# Fitting an antibody to a DUF7402 protein

A site made mostly of loops, with aromatic side chains lying among charged and polar ones, poses a problem of balance. A binder must cover the nonpolar surfaces while supplying partners for the polar groups it takes away from water. Here the site belongs to a DUF7402 domain-containing protein from the PVC group of bacteria, and the binder is an antibody Fv.

Target sequence: MKKFILISIGLLSLVNIYASDSTYRNVALNPKAGDGSYPQATTNSQYNDTTFAANNAINGQTSNIGYGKTMPSWGPHKRNDLWFKIDFGKEVEIDKAIIWVRAKFKPFAKIDHDSYFKSGVMEFSDGSKHSFTLDRTADAQELKFPKQKTKWVKFTKLVPNKNLWCGFTEVQIWGE

Starting design: VH: EVQLVESGGGLVQPKGSLKLSCAASGFTFSKYSMNWVRQAPGKGLEWVARISKLGGEIVTYYADSVKDRFTISRDDSQSMLYLQMNNLKTEDTAMYYCVRGDLPYWGQGTSVTVSS VL: DIQMTQSPASLSASVGETVTITCRASGNIYIFVAWFQQKQGKSPQLLVYNVLFLEDGVPSRFSGSGSGTQYSLKINSLQPEDFGSYYCQHDGESSLTFGGGTKLEIK

Co-folded model of the target and the binder:
């Protein structure tokens, strides 16, 4: 009788571990972003509709060594009222963002190309907000926040480090 | 294959009106900003107007020379770009090009002549 | 608005020569510069985008350069098919600006 109970408990523990690991992911990822499928990225400013479009920041490409046809990113014009929004197409539960900025950008060696957003605000669909800062690096930057449910994340109040053009190479949002 | 085909040009008197059309095919039209660019006979290229759809909103821009006389519009369901030209002047005489917002794709143009 | 001052307005050169066409912007325009070729009676064709990059199918004898307010298109080893007009272009969000053009005549 006791041996039978212990075997059943062990099997339930393994199932729970496996199910938990398979659900936590980058819920912003869309390798085909821009075809109308979710998730979708939108913005109030982008230089063009191809290599600098908002959807390029959720396609899974994090390299910061180019910006032509091979290294697309979100690249807005200079504005005081910039916003960048990821719509998940459904309600998700999230607790982390990972951001790559255009810092130490190489295609113009004699131009100052360390222009990036040094701070901003994440807004969520329930009206809650989370302020953040970013460092001058080409590396992934992790932003943790209290777990919450939301249908979208909107990046607002974006402050550039210099009076030059900025952007996001990639934005990931982690949850389930 | 991306194609842009302009139509609606012609001869018109000063203070008259014309509506230009551009039929687009070979791409997802609603994804792209669109422009009108003109070229007077023997002159350089001059941008006229832009229409974009960003964050669900239509945004339009005009060159100062045509502001309040010309209206750019689009019909995404029919993949059509339009330019309504009112109160035409002789200096509006030009070849008018339909141009996709990323710039590699230009139509062949439609000719507008404003003459008394 | 950004103004683009293009020079020279016209240029004659022989086949095999190297020529340079320049544009000066009235303010810093970062990477948002393109170059177009227009053959007589035809629509303009994109040669160079974002300062440096050749459009697909453009011969490697064309090259773009520049930064800040000064930008150039260079054509090495001119060919007979290179005659026509050339325009620089800046894309600001609220407007496009073209240079005044350069007419290139081949002897």
């Amino acid at each position: 009788m006791k041996k039978f109970i212990l075997i059943s408990i062990g099997l339930l523990s393994l199932v729970n571990i496996y199910a938990s690991d398979s659900t936590y992911r980058n819920v912003a990822l869309n390798p085909k972003a821009g075809d109308g499928s979710y998730p979708q990225a939108t913005t109030n400013s982008q230089y063009n509709d191809t290599t600098f479009a908002a959807n390029n920041a959720i396609n899974g490409q994090t390299s910061n060594i180019g910006y032509g046809k091979t290294m697309p990113s979100w690249g807005p014009h200079k504005r005081n009222d910039l916003w960048f929004k990821i719509d998940f197409g459904k309600e998700v539960e999230i607790d982390k963002a990972i951001i790559w900025v255009r810092a130490k950008f190489k295609p113009f060696a004699k131009i100052d190309h360390d222009s990036y957003f040094k701070s901003g605000v994440m807004e969520f669909s329930d009206g809650s907000k989370h302020s953040f800062t970013l460092d001058r690096t080409a590396d992934a930057q992790e932003l943790k926040f209290p777990k919450q449910k939301t249908k979208w994340v909107k990046f607002t109040k974006l402050v550039p480090n210099k009076n030059l053009w900025c952007g996001f190479t990639e934005v990931q949002i982690w949850g389930e | 294959e991306v194609q842009l085909v302009e139509s609606g040009g012609g001869l018109v008197q000063p203070k008259g009106s014309l509506k230009l059309s551009c039929a687009a095919s070979g791409f997802t039209f609603s994804k792209y900003s669109m422009n009108w660019v003109r070229q007077a006979p023997g002159k350089g290229l001059e941008w006229v107007a832009r229409i974009s759809k960003l964050g669900g909103e239509i945004v339009t821009y005009y060159a100062d020379s045509v502001k309040d006389r010309f209206t750019i519009s689009r019909d995404d369901s029919q993949s059509m770009l339009y330019l309504q030209m009112n109160n035409l002047k002789t200096e509006d005489t030009a070849m008018y090009y339909c141009v996709r917002g990323d710039l590699p794709y230009w139509g062949q143009g439609t000719s507008v002549t404003v003459s008394s | 608005d950004i103004q683009m001052t293009q020079s020279p307005a016209s240029l004659s050169a022989s086949v095999g020569e190297t020529v340079t066409i320049t544009c000066r912007a009235s303010g810093n325009i970062y990477i948002f510069v393109a170059w177009f070729q227009q053959k007589q009676g035809k629509s303009p064709q994109l040669l160079v985008y974002n300062v440096l990059f050749l459009e697909d199918g453009v011969p490697s004898r064309f090259s773009g350069s520049g930064s800040g307010t000064q930008y150039s298109l260079k054509i090495n080893s001119l060919q007979p098919e290179d005659f026509g007009s050339y325009y620089c272009q800046h894309d600001g969000e609220s407007s496009l600006t073209f240079g005044g053009g350069t007419k290139l005549e081949i002897k």

Residues are numbered sequentially along each chain, rather than by an antibody convention. All structures and binding outcomes are computed predictions, untested by experiment. Each trial mutates the running best, initially the starting design, and is compared with it.

## Trial 1: Light-chain N50->L

Light-chain N50, in CDR-L2, rests against target Y67. When N50->L is modeled, the complex is stabilized, and this design becomes the running best.

The leucine contacts target F52, while light-chain Y30 and I31 gain target I111, and light-chain F53 gains target F108. A nonpolar side chain probably suits these aromatic surroundings better than an amide, which is costly to shield from water.

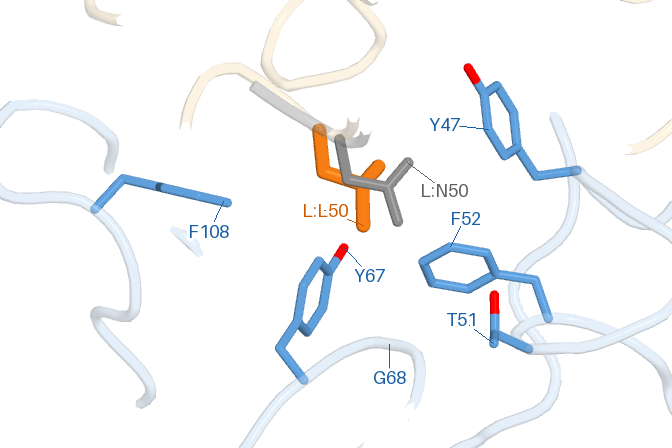
Light-chain N50->L near target F52, Y67 and F108, with the old side chain gray, the new one orange and target residues blue. Dashes in these pictures mark polar contacts in a single prediction; the discussion ignores those that don't recur across predictions.

## Trial 2: Light-chain E93->Y

Light-chain E93, in CDR-L3, forms a salt bridge with target R79, hydrogen-bonds to target S45 and lies against target H77. Once E93->Y is introduced, the predicted interaction weakens, so E93 stays.

The tyrosine only grazes target Q46 and Y47. Its neutral ring cannot replace a carboxylate opposite arginine, which likely explains the loss.

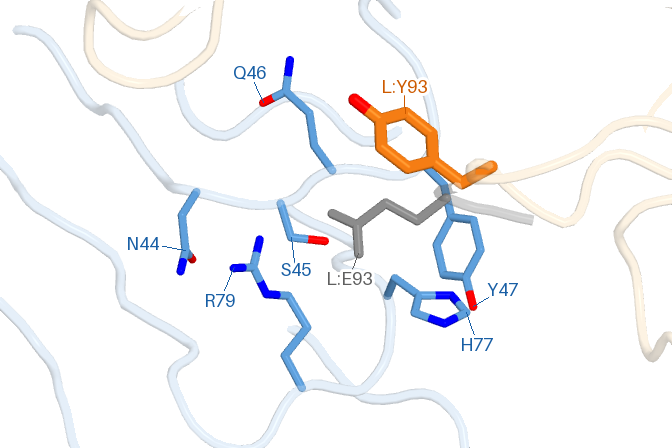
Light-chain E93->Y with target S45, Q46, Y47, H77 and R79.

## Trial 3: Heavy-chain L54->N

Heavy-chain L54, in CDR-H2, touches target N44 and Q46. With L54->N in place, predicted binding falls, and the mutation is set aside.

The asparagine hydrogen-bonds to the target N44 backbone, and heavy-chain G55 makes a backbone hydrogen bond with target T43. Across the interface, however, light-chain Y30 loses target I111 and H113, and light-chain D91 loses target Y47. In this design, the distant losses may outweigh the local gains.

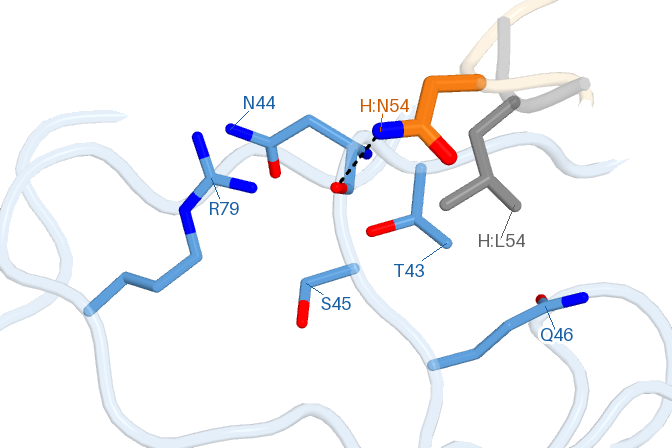
Heavy-chain L54->N with target T43, N44 and Q46.

## Trial 4: Light-chain D91->N

Light-chain D91, in CDR-L3, sits against target Y47. For predicted binding, D91->N is very harmful, and D91 is retained.

The asparagine keeps that contact and adds a hydrogen bond to Y47, but the salt bridges from light-chain E93 to target R79 and light-chain E55 to target K69 disappear. Although the amide is nearly the same size as the carboxylate, it may shift how the loop and the whole Fv sit.

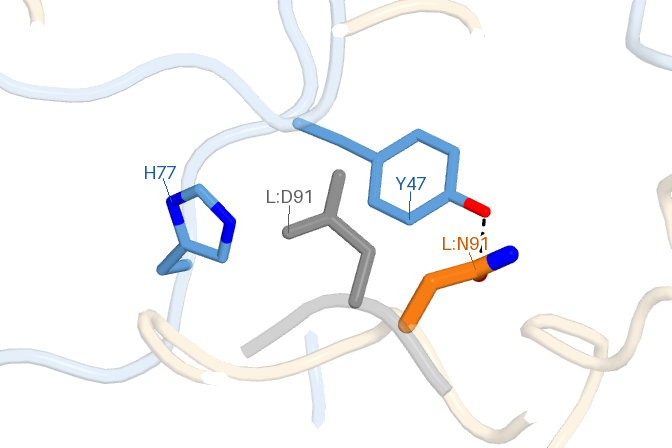
Light-chain D91->N with target Y47 and H77.

## Trial 5: Light-chain E93->A

This mutation shortens light-chain E93, the partner of target S45, H77 and R79, to a methyl group. When E93->A is modeled, the complex is destabilized, and the running best stands.

Alanine still touches target H77 but offers neither the salt bridge nor the hydrogen bond. Since both a small and a large neutral replacement fare worse, the missing carboxylate is a likelier cause than size.

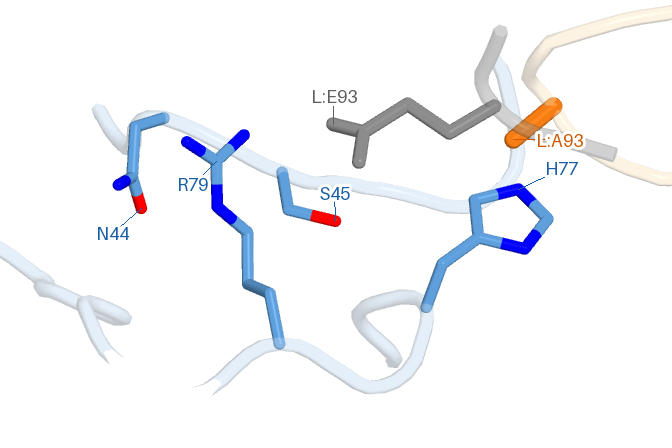
Light-chain E93->A with target S45, H77 and R79.

## Trial 6: Mutations in CDR-H2, CDR-L2 and CDR-L3

Heavy-chain L54->M is combined with light-chain L50->Q, L52->A and E93->A. The original residues contact, respectively, target N44 and Q46; F52; F108; and S45, H77 and R79. Once these mutations are introduced, the predicted interaction weakens sharply, and none is kept.

The variant has no reliable bound arrangement to inspect. E93->A is unfavorable alone, and removing leucines from aromatic partners could add to the damage, but their shares cannot be separated.

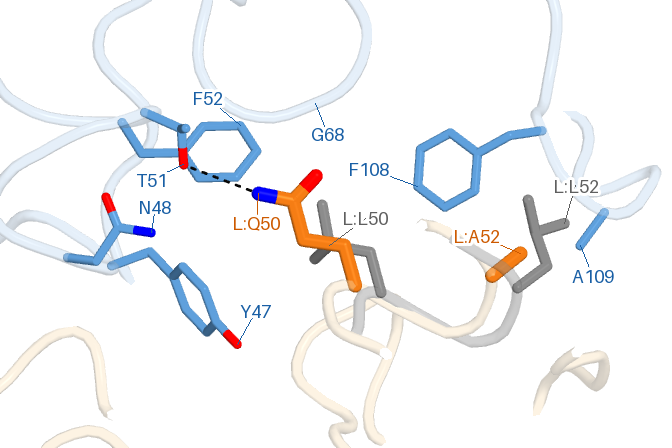
Light-chain L50->Q and L52->A with target Y47, F52 and F108.

## Trial 7: Light-chain I31->V

Light-chain I31, in CDR-L1, nestles against target Y67, F108 and I111. With I31->V in place, predicted binding stays about level, and the running best keeps I31.

Valine retains target I111 and trades the other contacts for target W165. This nonpolar patch apparently offers alternative partners to a slightly shorter branched side chain.

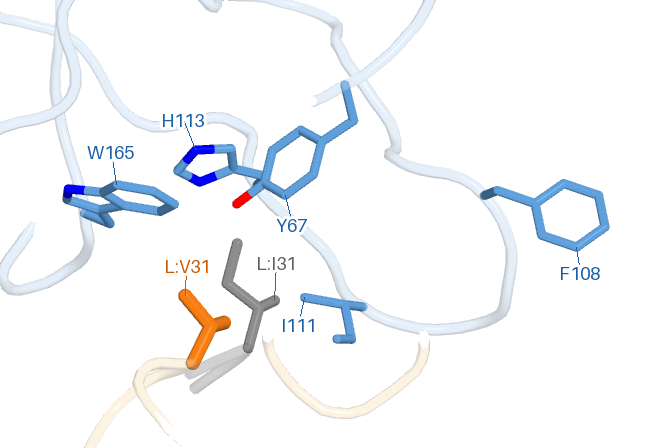
Light-chain I31->V with target Y67, F108, I111 and W165.

## Trial 8: Light-chain Y30->G

Light-chain Y30, in CDR-L1, lies against target I111, H113 and W165. For predicted binding, Y30->G is beneficial, giving a new running best.

Glycine makes only glancing contact, but neighboring light-chain I31 and F32 now reach target H113. Removing the ring, or freeing the backbone, may let the loop settle closer. A side chain can touch the target extensively and still not be the best occupant of its position.

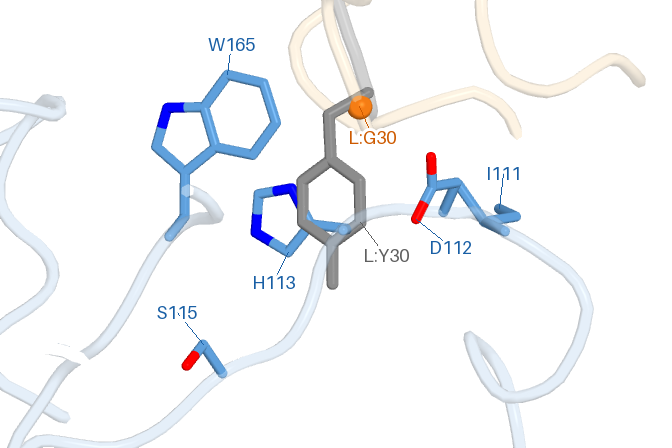
Light-chain Y30->G with target I111, D112, H113 and W165.

## Trial 9: Light-chain Y49->N

Light-chain Y49, a framework residue, just brushes target G68 and K69. When Y49->N is modeled, the complex is essentially unaffected, and the running best is unchanged.

The asparagine has no persistent target contact. The ring was probably too peripheral to contribute much.

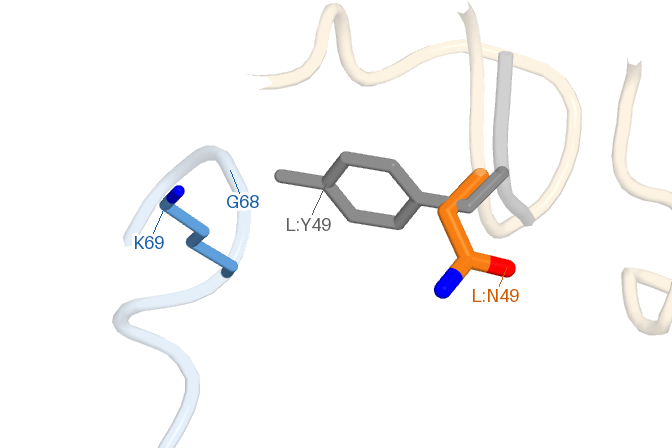
Light-chain Y49->N with target G68 and K69.

## Trial 10: Mutations in CDR-H2, CDR-H3, CDR-L1 and CDR-L3

Heavy-chain G55->Y and G101->A accompany light-chain I31->K and D91->R. G55 skims target T42, T43 and W83, while G101 has no lasting contact. I31 meets target F108, I111 and H113, and D91 meets target Y47. Once these mutations are introduced, the predicted interaction weakens greatly, and all are discarded.

No dependable binding geometry emerges. Placing lysine in a nonpolar patch, reversing the charge at position 91 and enlarging the glycines are all plausible causes, but none is isolated.

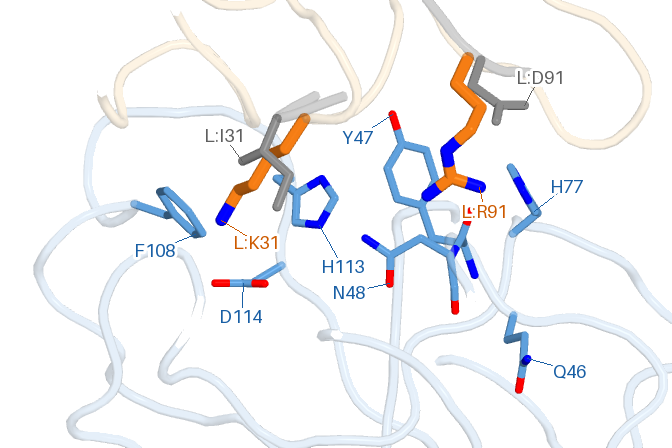
Light-chain I31->K and D91->R, superimposed on the earlier design's pose, with target Y47, H77, F108 and H113.

## Trial 11: Heavy-chain Y32->S

Heavy-chain Y32, in CDR-H1, covers target D49 and T50. With Y32->S in place, predicted binding falls steeply, so Y32 stays.

Serine scarcely reaches target D49, and adjacent heavy-chain S33 loses its side-chain hydrogen bond to that residue. The ring likely both provides contact surface and helps position its neighbor.

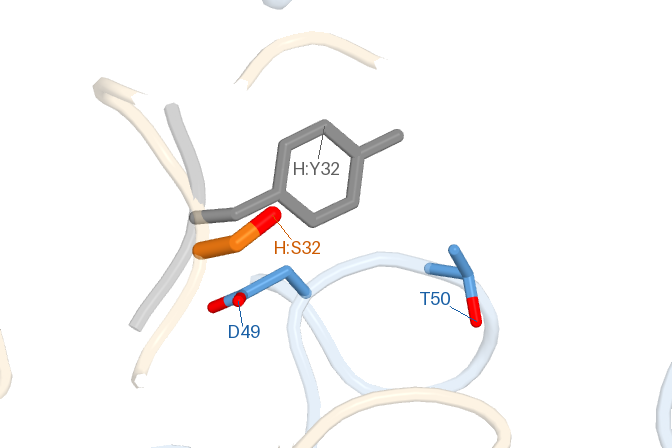
Heavy-chain Y32->S with target D49 and T50.

## Trial 12: Mutations in and beside CDR-H2 and CDR-L2

Heavy-chain L54->N and E57->K join light-chain Y49->N and D56->E. L54 touches target Q46, Y49 grazes target G68 and K69, and E57 and D56 make no consistent contact. For predicted binding, the combination is beneficial, and it becomes the running best.

Of the new residues, only heavy-chain N54 engages the target, hydrogen-bonding to the N44 backbone. Backbone hydrogen bonds also form between heavy-chain G55 and target T43, and between light-chain G68 and target K110.

L54->N was unfavorable in trial 3, where light-chain Y30 lost contacts. That residue is now glycine, so context may matter, but no single mutation can be credited.

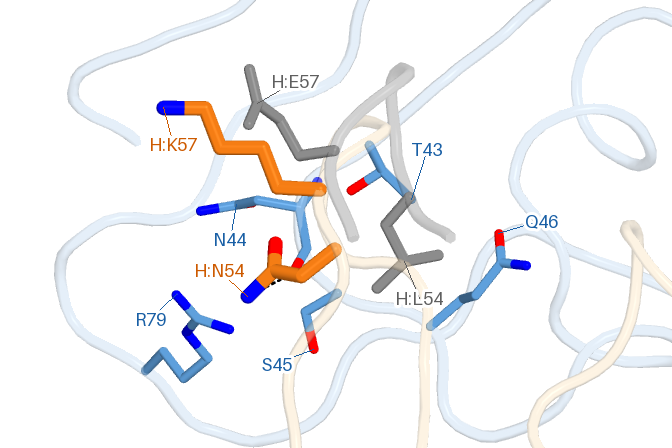
Heavy-chain L54->N and E57->K with target T43, N44 and Q46.

## Trial 13: Light-chain N28->R

Light-chain N28, in CDR-L1, hydrogen-bonds to the target D112 backbone and touches target W165. When N28->R is modeled, the complex is destabilized, and N28 is kept.

Arginine forms a salt bridge with target D112 and reaches target L164. However, the original hydrogen bond disappears, as do those from heavy-chain N54 and G55. The new charge pair apparently cannot repay these losses.

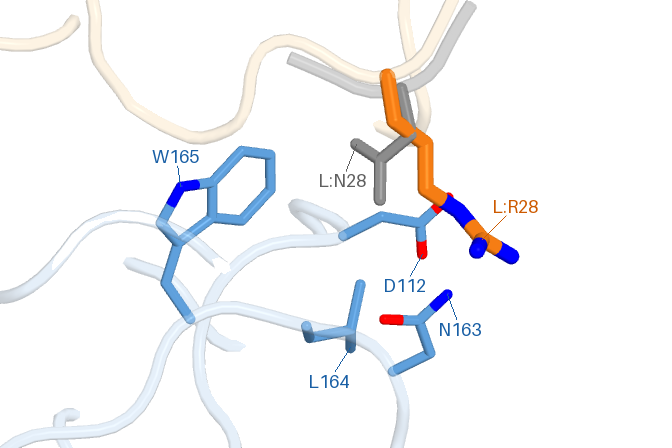
Light-chain N28->R with target D112, L164 and W165.

## Trial 14: Light-chain D91->Y

Here an aromatic ring replaces light-chain D91 beside target Y47. Once D91->Y is introduced, the predicted interaction weakens markedly, leaving the running best in place.

Tyrosine still contacts Y47, but heavy-chain N54 and light-chain N28 lose their hydrogen bonds to the target backbone. As with asparagine, the local contact survives while distant ones fail. Aspartate may help set the overall fit, though its own contact does not show how.

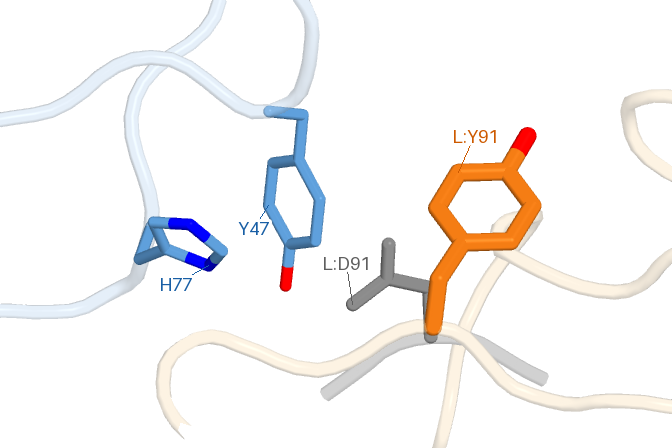
Light-chain D91->Y with target Y47 and H77.

## Trial 15: Mutations in CDR-H2 and the light-chain CDRs

Heavy-chain N54->L and light-chain L50->N restore starting residues, alongside light-chain V33->L and S94->T. N54 bonds to the target N44 backbone and L50 touches target F52, while V33 and S94 have no stable contact. With these mutations in place, predicted binding falls, and none is adopted.

Heavy-chain L54 returns to target Q46, giving up the hydrogen bond, and light-chain N50 sets a polar amide against target F52. Light-chain L33 and T94 remain out of contact. The result agrees with the earlier preference for leucine at position 50, without isolating it.

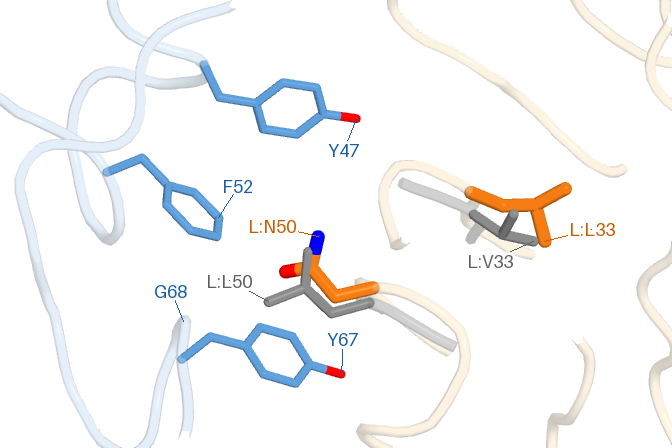
Light-chain L50->N and V33->L with target Y47, F52 and Y67.

## Trial 16: Heavy-chain S33->N

Heavy-chain S33, in CDR-H1, hydrogen-bonds to target D49 through both backbone and side chain. For predicted binding, S33->N is very harmful, so S33 remains.

Asparagine keeps the backbone bond, but its side chain merely rests against D49. The short hydroxyl probably meets a geometric requirement that the longer amide cannot.

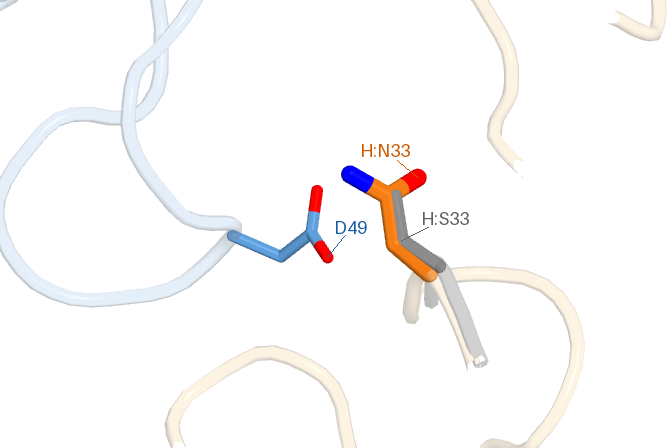
Heavy-chain S33->N with target D49.

## What this target asks of a binder

The best design overall comes from trial 12. It carries heavy-chain L54->N and E57->K with light-chain Y30->G, Y49->N, N50->L and D56->E. Its interface is modeled with confidence, and its predicted binding is far better than that of the starting design.

Final design: VH: EVQLVESGGGLVQPKGSLKLSCAASGFTFSKYSMNWVRQAPGKGLEWVARISKNGGKIVTYYADSVKDRFTISRDDSQSMLYLQMNNLKTEDTAMYYCVRGDLPYWGQGTSVTVSS VL: DIQMTQSPASLSASVGETVTITCRASGNIGIFVAWFQQKQGKSPQLLVNLVLFLEEGVPSRFSGSGSGTQYSLKINSLQPEDFGSYYCQHDGESSLTFGGGTKLEIK

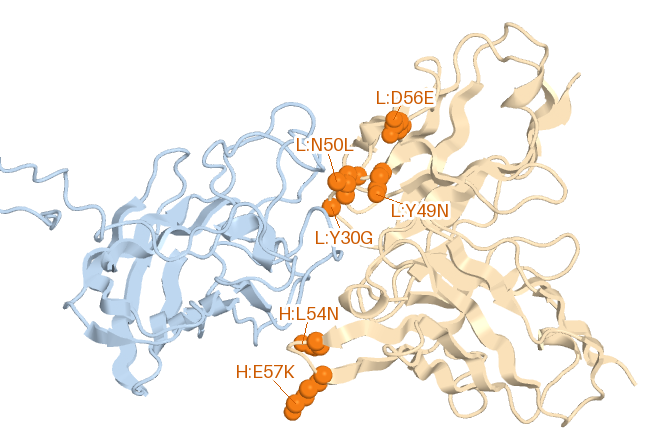
The final complex, with the target pale blue, the binder pale orange and side chains that differ from the start shown as orange spheres.

The predictions favor nonpolar side chains over the target's aromatic surface: leucine at light-chain 50 against target F52, and isoleucine or valine at light-chain 31 near target I111. Light-chain F32, V51, L52 and F53 extend this cover across target Y47, F105, F108 and W165. At light-chain 30, glycine is preferred to tyrosine.

The polar regions call for precise partners. Target D49 and T50 favor the heavy-chain Y32 ring beside the small S33 hydroxyl, target R79 favors the light-chain E93 carboxylate, and target Y47 is best faced by light-chain D91. Light-chain N28 and heavy-chain N54 bond to the target backbone at D112 and N44, although N54 is favored only in combination with other mutations.

The predictions argue against neutralizing light-chain D91 or E93, shrinking heavy-chain Y32, or lengthening heavy-chain S33. They also disfavor gaining a local hydrogen bond or salt bridge at the expense of the fit elsewhere.